The target was an Lcl C-terminal domain-containing protein from Alteromonadaceae.

Target sequence: MLNTALLCVVGFVSAVNAQQFCLSTAPISAPEENFLTLDNGQLLHLSTNLIWMRCAIGQEWVGESCTGEAEPYTWKQALELSVGYQFNASSNWRLPNIKELSSITERSCTRPSINTDLFPATPPDDFWTSTPSLTDAERAWVVAFFNSSNSIKEKSRTVFVRLVRTALPAERDID

Starting nanobody (VHH), numbered sequentially along the chain: DVQLQASGGGSVQAGGSLRLSCVASQNLSPNIPMGWYRQVPGSQRERVALIIAVIIIYAGSVEGRFTISRDNAKNSIYLQMNNLKPEDSAVYYCRAQTNRFYWGQGTQVTVSS

Predicted structure:
Amino acid sequence: MLNTALLCVVGFVSAVNAQQFCLSTAPISAPEENFLTLDNGQLLHLSTNLIWMRCAIGQEWVGESCTGEAEPYTWKQALELSVGYQFNASSNWRLPNIKELSSITERSCTRPSINTDLFPATPPDDFWTSTPSLTDAERAWVVAFFNSSNSIKEKSRTVFVRLVRTALPAERDID
Amino acid sequence: DVQLQASGGGSVQAGGSLRLSCVASQNLSPNIPMGWYRQVPGSQRERVALIIAVIIIYAGSVEGRFTISRDNAKNSIYLQMNNLKPEDSAVYYCRAQTNRFYWGQGTQVTVSS
Repeated sequence: MLNTALLCVVGFVSAVNAQQFCLSTAPISAPEENFLTLDNGQLLHLSTNLIWMRCAIGQEWVGESCTGEAEPYTWKQALELSVGYQFNASSNWRLPNIKELSSITERSCTRPSINTDLFPATPPDDFWTSTPSLTDAERAWVVAFFNSSNSIKEKSRTVFVRLVRTALPAERDID
Repeated sequence: DVQLQASGGGSVQAGGSLRLSCVASQNLSPNIPMGWYRQVPGSQRERVALIIAVIIIYAGSVEGRFTISRDNAKNSIYLQMNNLKPEDSAVYYCRAQTNRFYWGQGTQVTVSS
């Protein structure tokens, strides 16, 4: 019996590993119906009342997609970047804590572990949270969008950033 | 909608200084991220310096040698480049980020050893 098409495509296995894989039989952890698309590359996450940038910092929202390369930052830079950051006339953007960032992972998927229709071109890599390590002052928590895992990383490392804001009362009453 | 005009490039010997300027066509909030990027042919554009209100971020390779500043009254940012090295030779671009990226035209910096 011949190997599956996946095994017969050794070079293509490398290309497949570079592409998102979602297990259709796994429970959906970030259902699309819990998000409301807003203008200019924003999403309202209805269950949390959080508004997300659809693109990672360094990418540009163009034509319903995220273009360009995400830009990595140290933990200090990521926190500083978020202070007073203005996007779409809002200036209350901030670095998400670990619970907030974990809430947008799609655990049925890998490479990246996020709904890429909602968050296009998300790097399958670590993203900073604002949550410091309680046991190691030189480290802080990341969410790995390779596979939804959490870990601590040295604050001096550069990793990617996605910003979030708390929806204003008027924004929470939309529809 | 935003047009950026970059200037101040040129040729200098290693150890020299240059000052780049970038003027925006309209008044931008100080919270609008603005910065300098550089590109060597065949490479991707790299961030050199970013300013967001009073927060300043430098690439490690230029920290201590380059200084970004913003003059909101003149709708301008500047890059003071001191102790220039041959590896600083590149086309320098300014960028403003609102809901879109706006790029200035490049200005060439050439540092001779």

All structures and binding outcomes here were computed from models of the complex, not measured.

The first trial made the substitution F101Y in the binder's CDR3. Phe101 lay against the target's Gly58, Gln59 and Glu60, and its backbone hydrogen-bonded to Glu60. F101Y was predicted to destabilize the complex relative to the starting design. The variant could not be placed reliably on the target, so its contacts were unknown, but the site may have had little tolerance for an added hydroxyl.

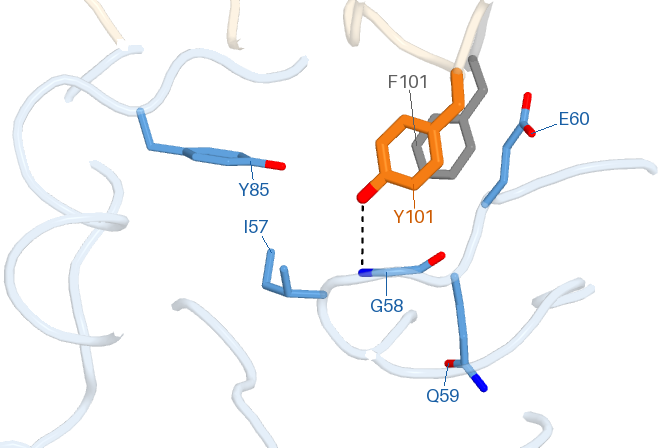
F101Y beside target Gly58, Gln59 and Glu60, with the old side chain gray, the new one orange and the target's residues blue. Dashes in these pictures mark polar contacts in a single prediction; some don't hold up in repeat predictions, and the text doesn't count them.

Trial 2 made S29R in CDR1, where Ser29 hydrogen-bonded to the target's Gln86. Predicted affinity fell relative to the starting design. No dependable binding position emerged. The long, charged arginine was perhaps a poor stand-in for a short hydrogen-bonding side chain.

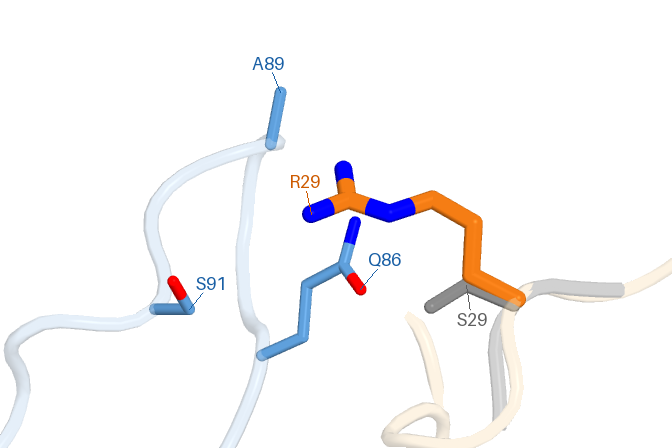
S29R laid onto the earlier design's pose, near target Gln86, Ala89 and Ser91.

Trial 3 combined N31V in CDR1 with Q97F in CDR3. Asn31 hydrogen-bonded to the backbone of target Gly84, and Gln97 to target Tyr85. Given this pair, the model expected diminished binding. The variant's placement was uncertain. Both substitutions replaced a hydrogen-bonding amide with a nonpolar group, and their effects could not be separated.

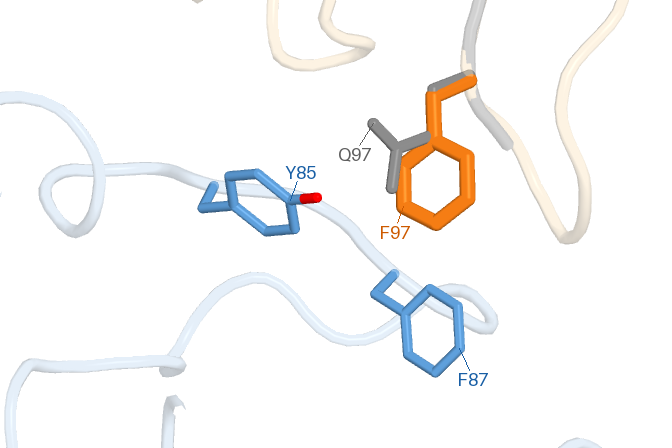
Q97F laid onto the earlier design's pose, near target Tyr85 and Phe87.

Trial 4 paired I52E in CDR2 with Q97I. Ile52 rested on the target's Leu81 and Tyr85, while Gln97 made its hydrogen bond to Tyr85. The predicted outcome was a loss of binding, and the model settled on no reliable arrangement. A charge on a hydrophobic patch, the removal of the glutamine's amide, or both could have been responsible.

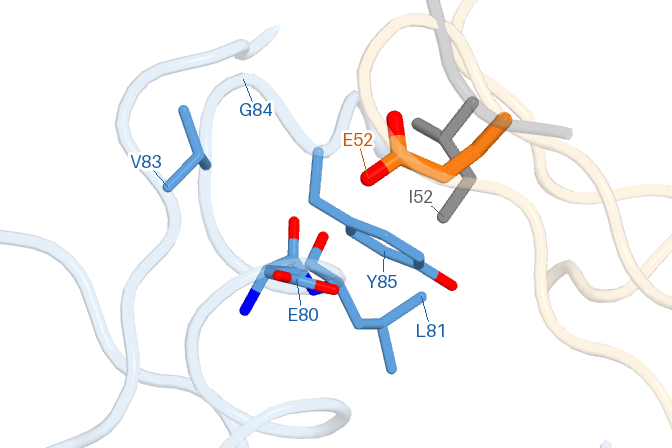
I52E among target Glu80, Leu81, Val83, Gly84 and Tyr85.

Trial 5 tried S29Y at the serine that hydrogen-bonded to target Gln86. Next to the starting design, the variant was predicted to bind worse, and how it sat on the target was unclear. Tyrosine kept a hydroxyl but held it much farther from the backbone. Together with the arginine result, this suggested that the position suited a small residue.

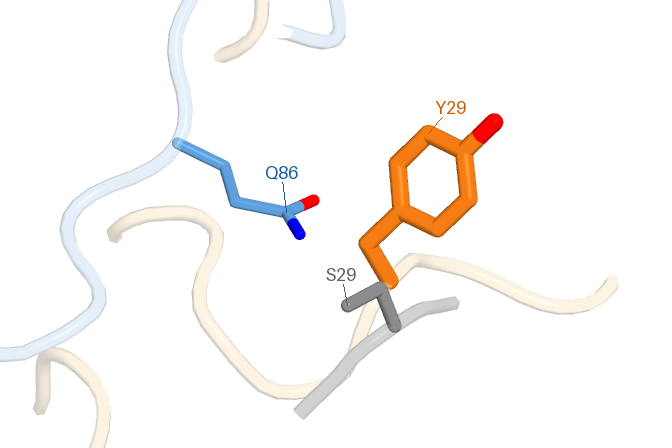
S29Y beside target Gln86.

Trial 6 made F101W, enlarging the ring that lay along target Gly58, Gln59 and Glu60. The substitution destabilized the modeled complex. No trustworthy pose was found, but tryptophan, like tyrosine, may have fitted this stretch less well than a plain phenyl ring.

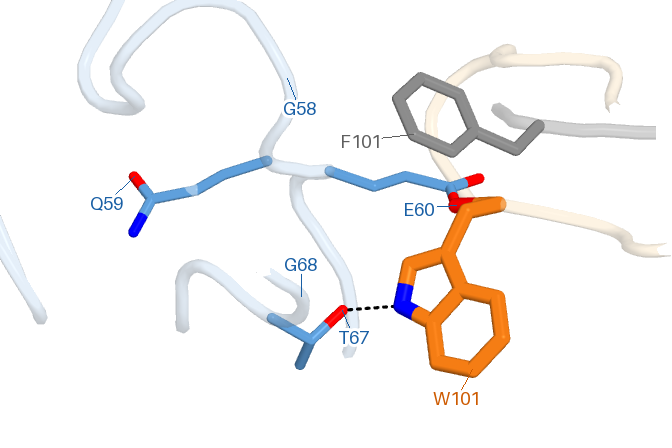
F101W with target Gly58, Gln59, Glu60, Thr67 and Gly68.

Trial 7 made I56E in CDR2, where Ile56 had no consistent contact with the target. Predicted affinity rose sharply over the starting design. Glu56 only grazed target Glu80, but other contacts appeared. Binder Ile55 reached Val83, binder Ile57 reached Leu81, and binder Asn31 formed a backbone-to-backbone hydrogen bond with Gln86. The glutamate's own contact did not explain the gain; a water-friendly residue here may have helped its hydrophobic neighbors settle against the target. This variant became the best design so far.

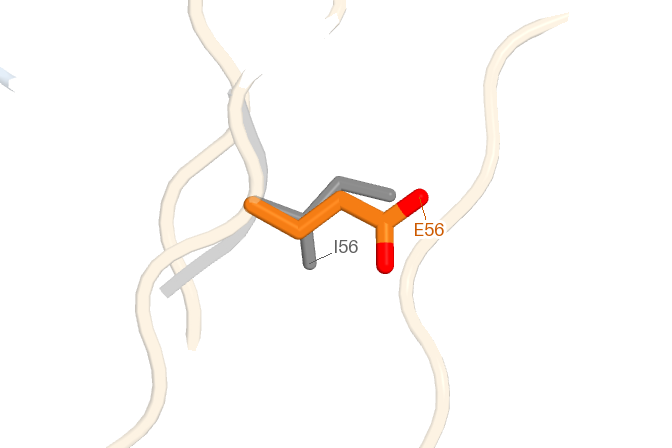
I56E, with no target residue close enough to be drawn.

Trial 8 made E56Y, replacing the glutamate that skimmed target Glu80. The model expected binding far weaker than that of the best design so far. Tyr56 also just brushed Glu80. Binder Asn99 gained packing and hydrogen bonds with target Asn88, but CDR1 loosened: Asn31 lost its packing on Gly84 and its backbone bond to Gln86, and Ile32 left Gln86. The effect seemed indirect, with this position favoring a charged residue over the more hydrophobic isoleucine and tyrosine.

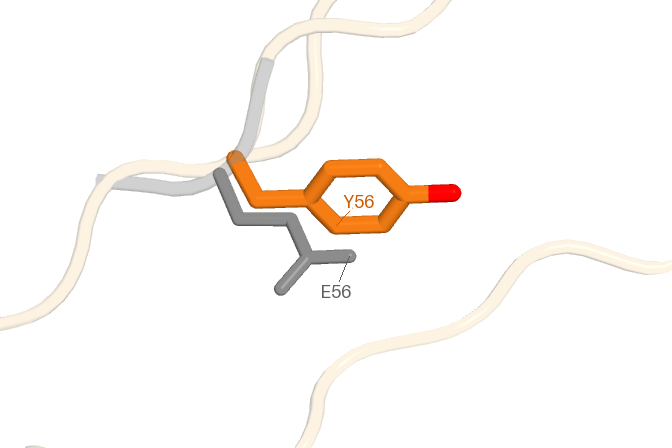
E56Y, with no target residue near enough to appear.

Trial 9 made L50V in CDR2, shortening a leucine that lightly touched target Tyr73 and Leu81. The computed outcome was a loss of binding against the best design so far. Val50 made no lasting contact, and binder Asn99 traded a hydrogen bond to target Asn40 for contacts with Asn88. The leucine's extra reach may have helped fill the space beside this hydrophobic surface.

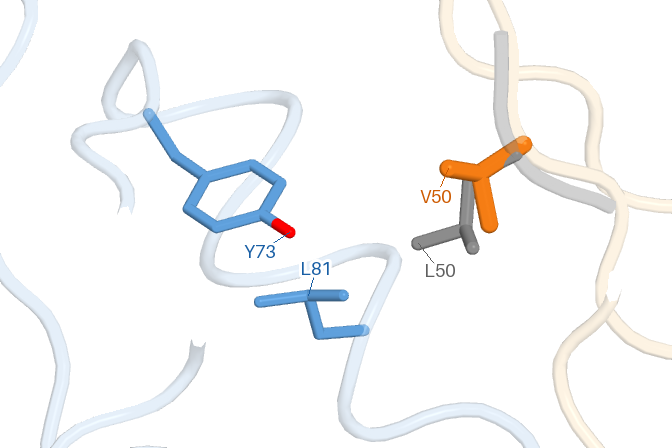
L50V near target Tyr73 and Leu81.

Trial 10 combined N31R and P33L in CDR1. Asn31 packed against target Gly84 and Gln86 and hydrogen-bonded to the backbone of each, while Pro33 sat on Tyr85. Next to the best design so far, the variant was predicted to bind much worse. Arg31 kept the Gln86 backbone bond and hydrogen-bonded to Ser91, but no longer touched Gly84. Leu33 contacted Tyr85 and Leu81, while binder Ile52 lost Leu81. Leucine may have crowded Ile52, or the loop may have suffered from arginine's bulk or the loss of proline's rigidity.

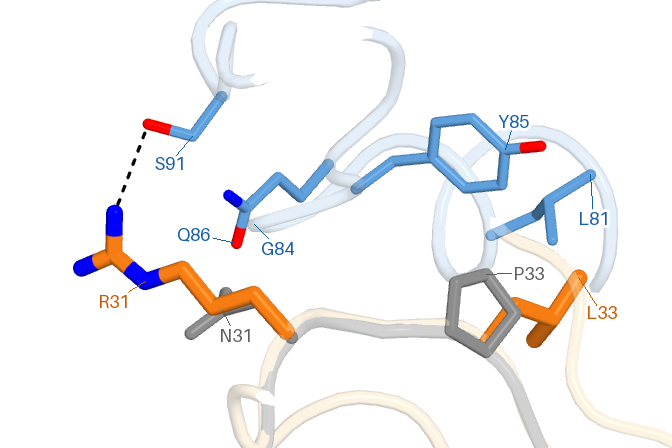
N31R and P33L with target Leu81, Gly84, Tyr85, Gln86 and Ser91.

Trial 11 made F101L, putting an aliphatic side chain where the ring met target Gly58, Gln59 and Glu60. This was predicted to destabilize the complex greatly compared with the best design so far. The variant had no well-defined placement. Hydrophobicity alone was apparently insufficient, perhaps because a flat ring lay better along the backbone around a glycine.

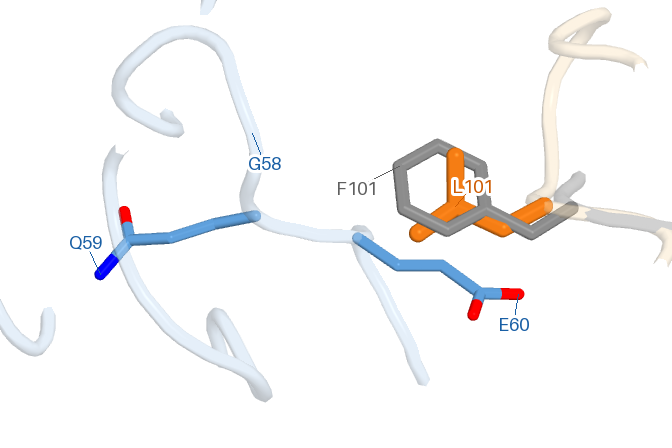
F101L beside target Gly58, Gln59 and Glu60.

Trial 12 made I52Y at the isoleucine resting on target Leu81 and Tyr85. Predicted affinity fell relative to the best design so far. Tyr52 packed against Leu81, Gly84 and Tyr85 and hydrogen-bonded to the backbones of Glu80 and Leu81. However, binder Ser29 lost its bond to Gln86, and binder Asn31 lost its hold on Gly84. Anchoring the hydroxyl may have positioned the ring at CDR1's expense.

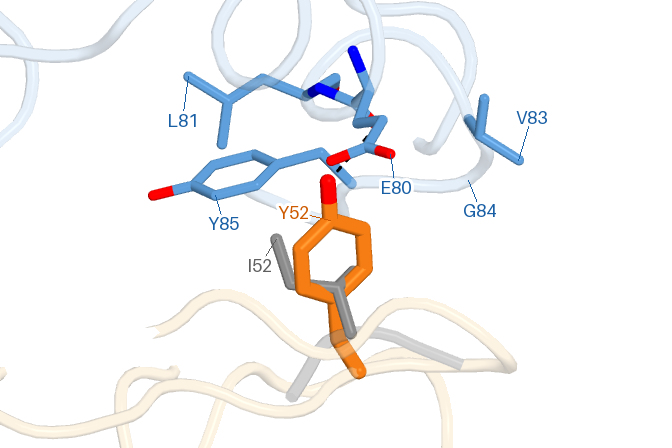
I52Y among target Glu80, Leu81, Val83, Gly84 and Tyr85.

Trial 13 made F101A, removing the ring that covered target Gly58, Gln59 and Glu60. The model expected greatly diminished binding compared with the best design so far, and it could not position the variant with confidence. Alanine could in principle still make the backbone bond to Glu60, so the missing ring was the likely cause.

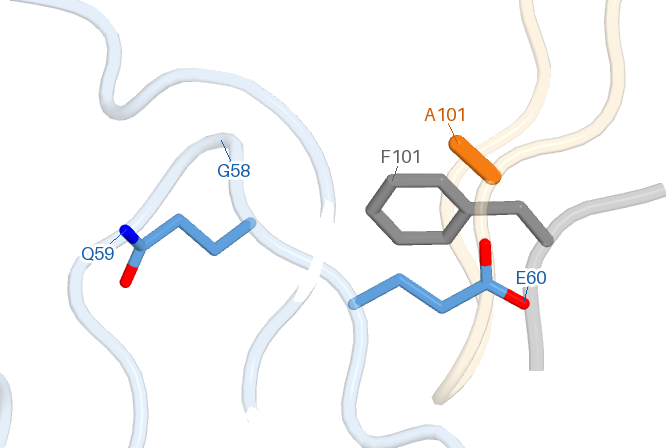
F101A beside target Gly58, Gln59 and Glu60.

Trial 14 paired I57N in CDR2 with F101Y. Binder Ile57 leaned on Gln77 and Leu81 of a target helix, and Phe101 on Gly58, Gln59 and Glu60. The predicted outcome was a large loss against the best design so far. Asn57 kept only Gln77, and Tyr101 kept only Gly58, hydrogen-bonding to its backbone. The binder shifted, gaining some packing near the helix but losing CDR1 hydrogen bonds to target Gly84 and Gln86. F101Y alone had been unfavorable in the starting design, so it probably contributed, while the share of I57N remained unknown.

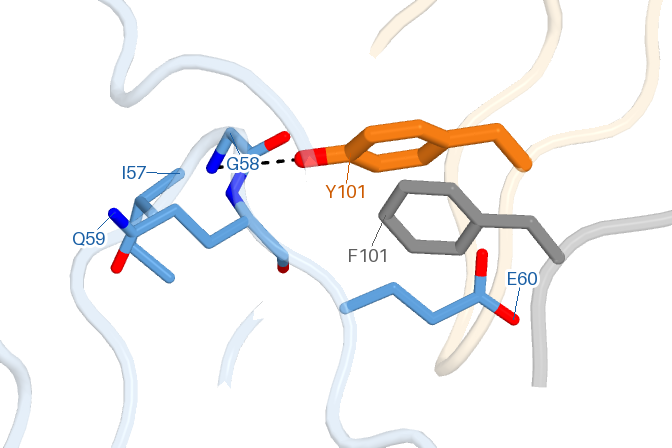
F101Y beside the target's Ile57, Gly58, Gln59 and Glu60.

Trial 15 made N31G, removing the side chain of the asparagine that packed and hydrogen-bonded with target Gly84 and Gln86. Next to the best design so far, the variant was predicted to bind better. Gly31 kept only the backbone-to-backbone bond with Gln86. Binder Asn99 gained hydrogen bonds to target Asn88, though these had also appeared in unfavorable variants. Glycine's small size and flexibility may have eased the backbone pairing. N31G joined I56E in the best design so far.

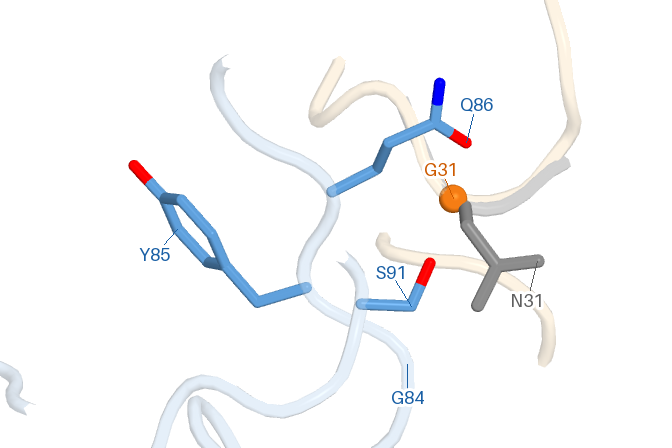
N31G with target Gly84, Tyr85, Gln86 and Ser91.

Trial 16 made I52M, again at the isoleucine on target Leu81 and Tyr85. The substitution was predicted to destabilize the complex severely relative to the best design so far. Met52 touched Leu81 but not Tyr85. Nearby, binder Ile55 lost Val83, binder Ile57 lost Leu81, and binder Tyr58 lost a backbone hydrogen bond to Gln77. The flexible methionine probably braced CDR2 against the helix less well than a stiffer side chain.

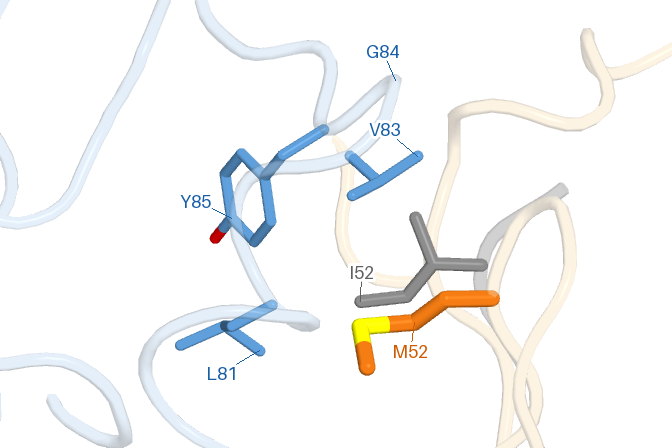
I52M near target Leu81, Val83, Gly84 and Tyr85.

Trial 17 combined P30D in CDR1 with I52F. Pro30 had no regular target contact, and Ile52 lay on target Leu81 and Tyr85. Predicted affinity rose relative to the best design so far. Asp30 stayed clear of the target, while Phe52 spread across Glu80, Leu81, Gly84 and Tyr85. Binder Ala53 gained contact with Gly84, and binder Ile57 lost Leu81. A rigid ring without tyrosine's hydroxyl plausibly suited this patch, but neither substitution was tested alone, so an effect of Asp30 on its loop remained possible. Both were carried forward.

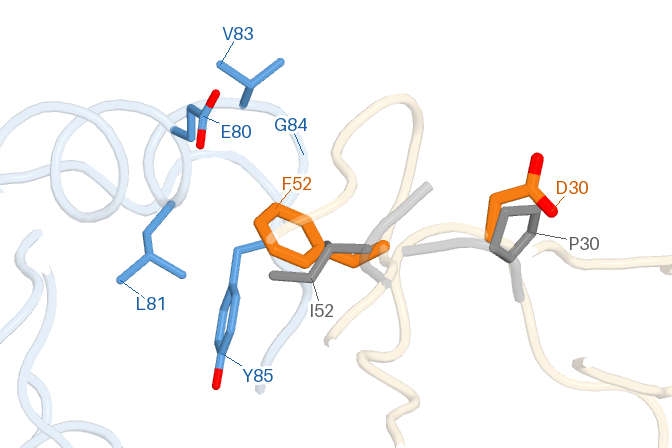
I52F, from the P30D and I52F variant, among target Glu80, Leu81, Val83, Gly84 and Tyr85.

Trial 18 paired I57S with N99Y in CDR3. Binder Ile57 packed against target Tyr73 and Gln77. Binder Asn99 touched target Asn40 and Asn88, hydrogen-bonding to the side chain and backbone of the latter. The model expected weaker binding than for the best design so far. Ser57 made only glancing contact with Gln77 and Glu80, and Tyr99 lay against Asn40 and Phe87 without the Asn88 bonds. Either the lost packing or the lost hydrogen bonds could have accounted for the decline.

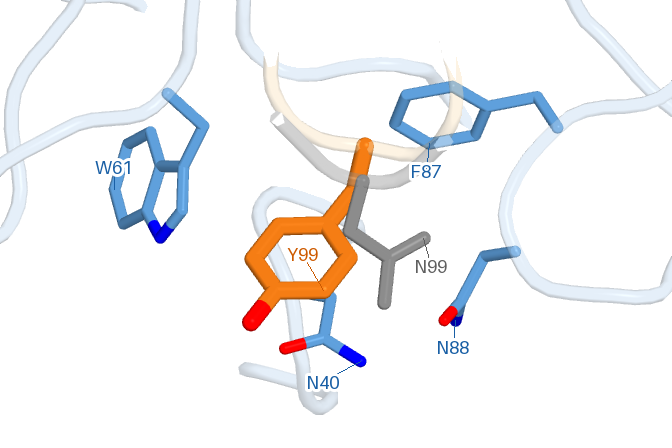
N99Y with target Asn40, Trp61, Phe87 and Asn88.

The best design overall came from trial 17 and carried P30D, N31G, I52F and I56E. It was predicted to bind far better than the starting design, with a confidently modeled interface.

Final sequence: DVQLQASGGGSVQAGGSLRLSCVASQNLSDGIPMGWYRQVPGSQRERVALIFAVIEIYAGSVEGRFTISRDNAKNSIYLQMNNLKPEDSAVYYCRAQTNRFYWGQGTQVTVSS

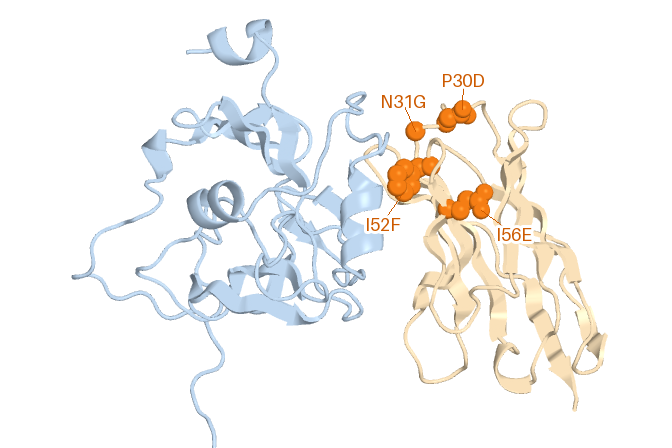
The whole final complex, with the target pale blue, the binder pale orange and the side chains that differ from the start as orange spheres.

On the target helix and the loop after it, the predictions favored hydrophobic cover from Gln77 to Tyr85. The binder supplied this through Phe52, Ile55, Ile57 and Pro33, with Leu50 preferred to valine. Position 52 did best with phenylalanine, though only tested alongside Asp30, and worse with methionine or tyrosine. Position 56 favored glutamate over isoleucine or tyrosine despite hardly meeting the target.

At target Gln86, the predictions favored small CDR1 residues: serine at 29 for a hydrogen bond and glycine at 31 for backbone pairing. At target Gly58 to Glu60, they favored phenylalanine at 101 over every replacement tried, whether larger, smaller or more polar.

Polar contacts completed the modeled interface. Binder Arg47 and Arg95 formed salt bridges with target Glu71, binder Tyr37 hydrogen-bonded to it, and binder Arg100 paired with Glu60, although none of these was varied. Binder Gln97 and Asn99 hydrogen-bonded to Tyr85 and Asn88 respectively, and were replaced only in unfavorable double substitutions. Overall, the predictions argued against bulky residues at 29, any of the tested changes at 101, and new local contacts that came at the cost of CDR1's hydrogen bonds to Gln86.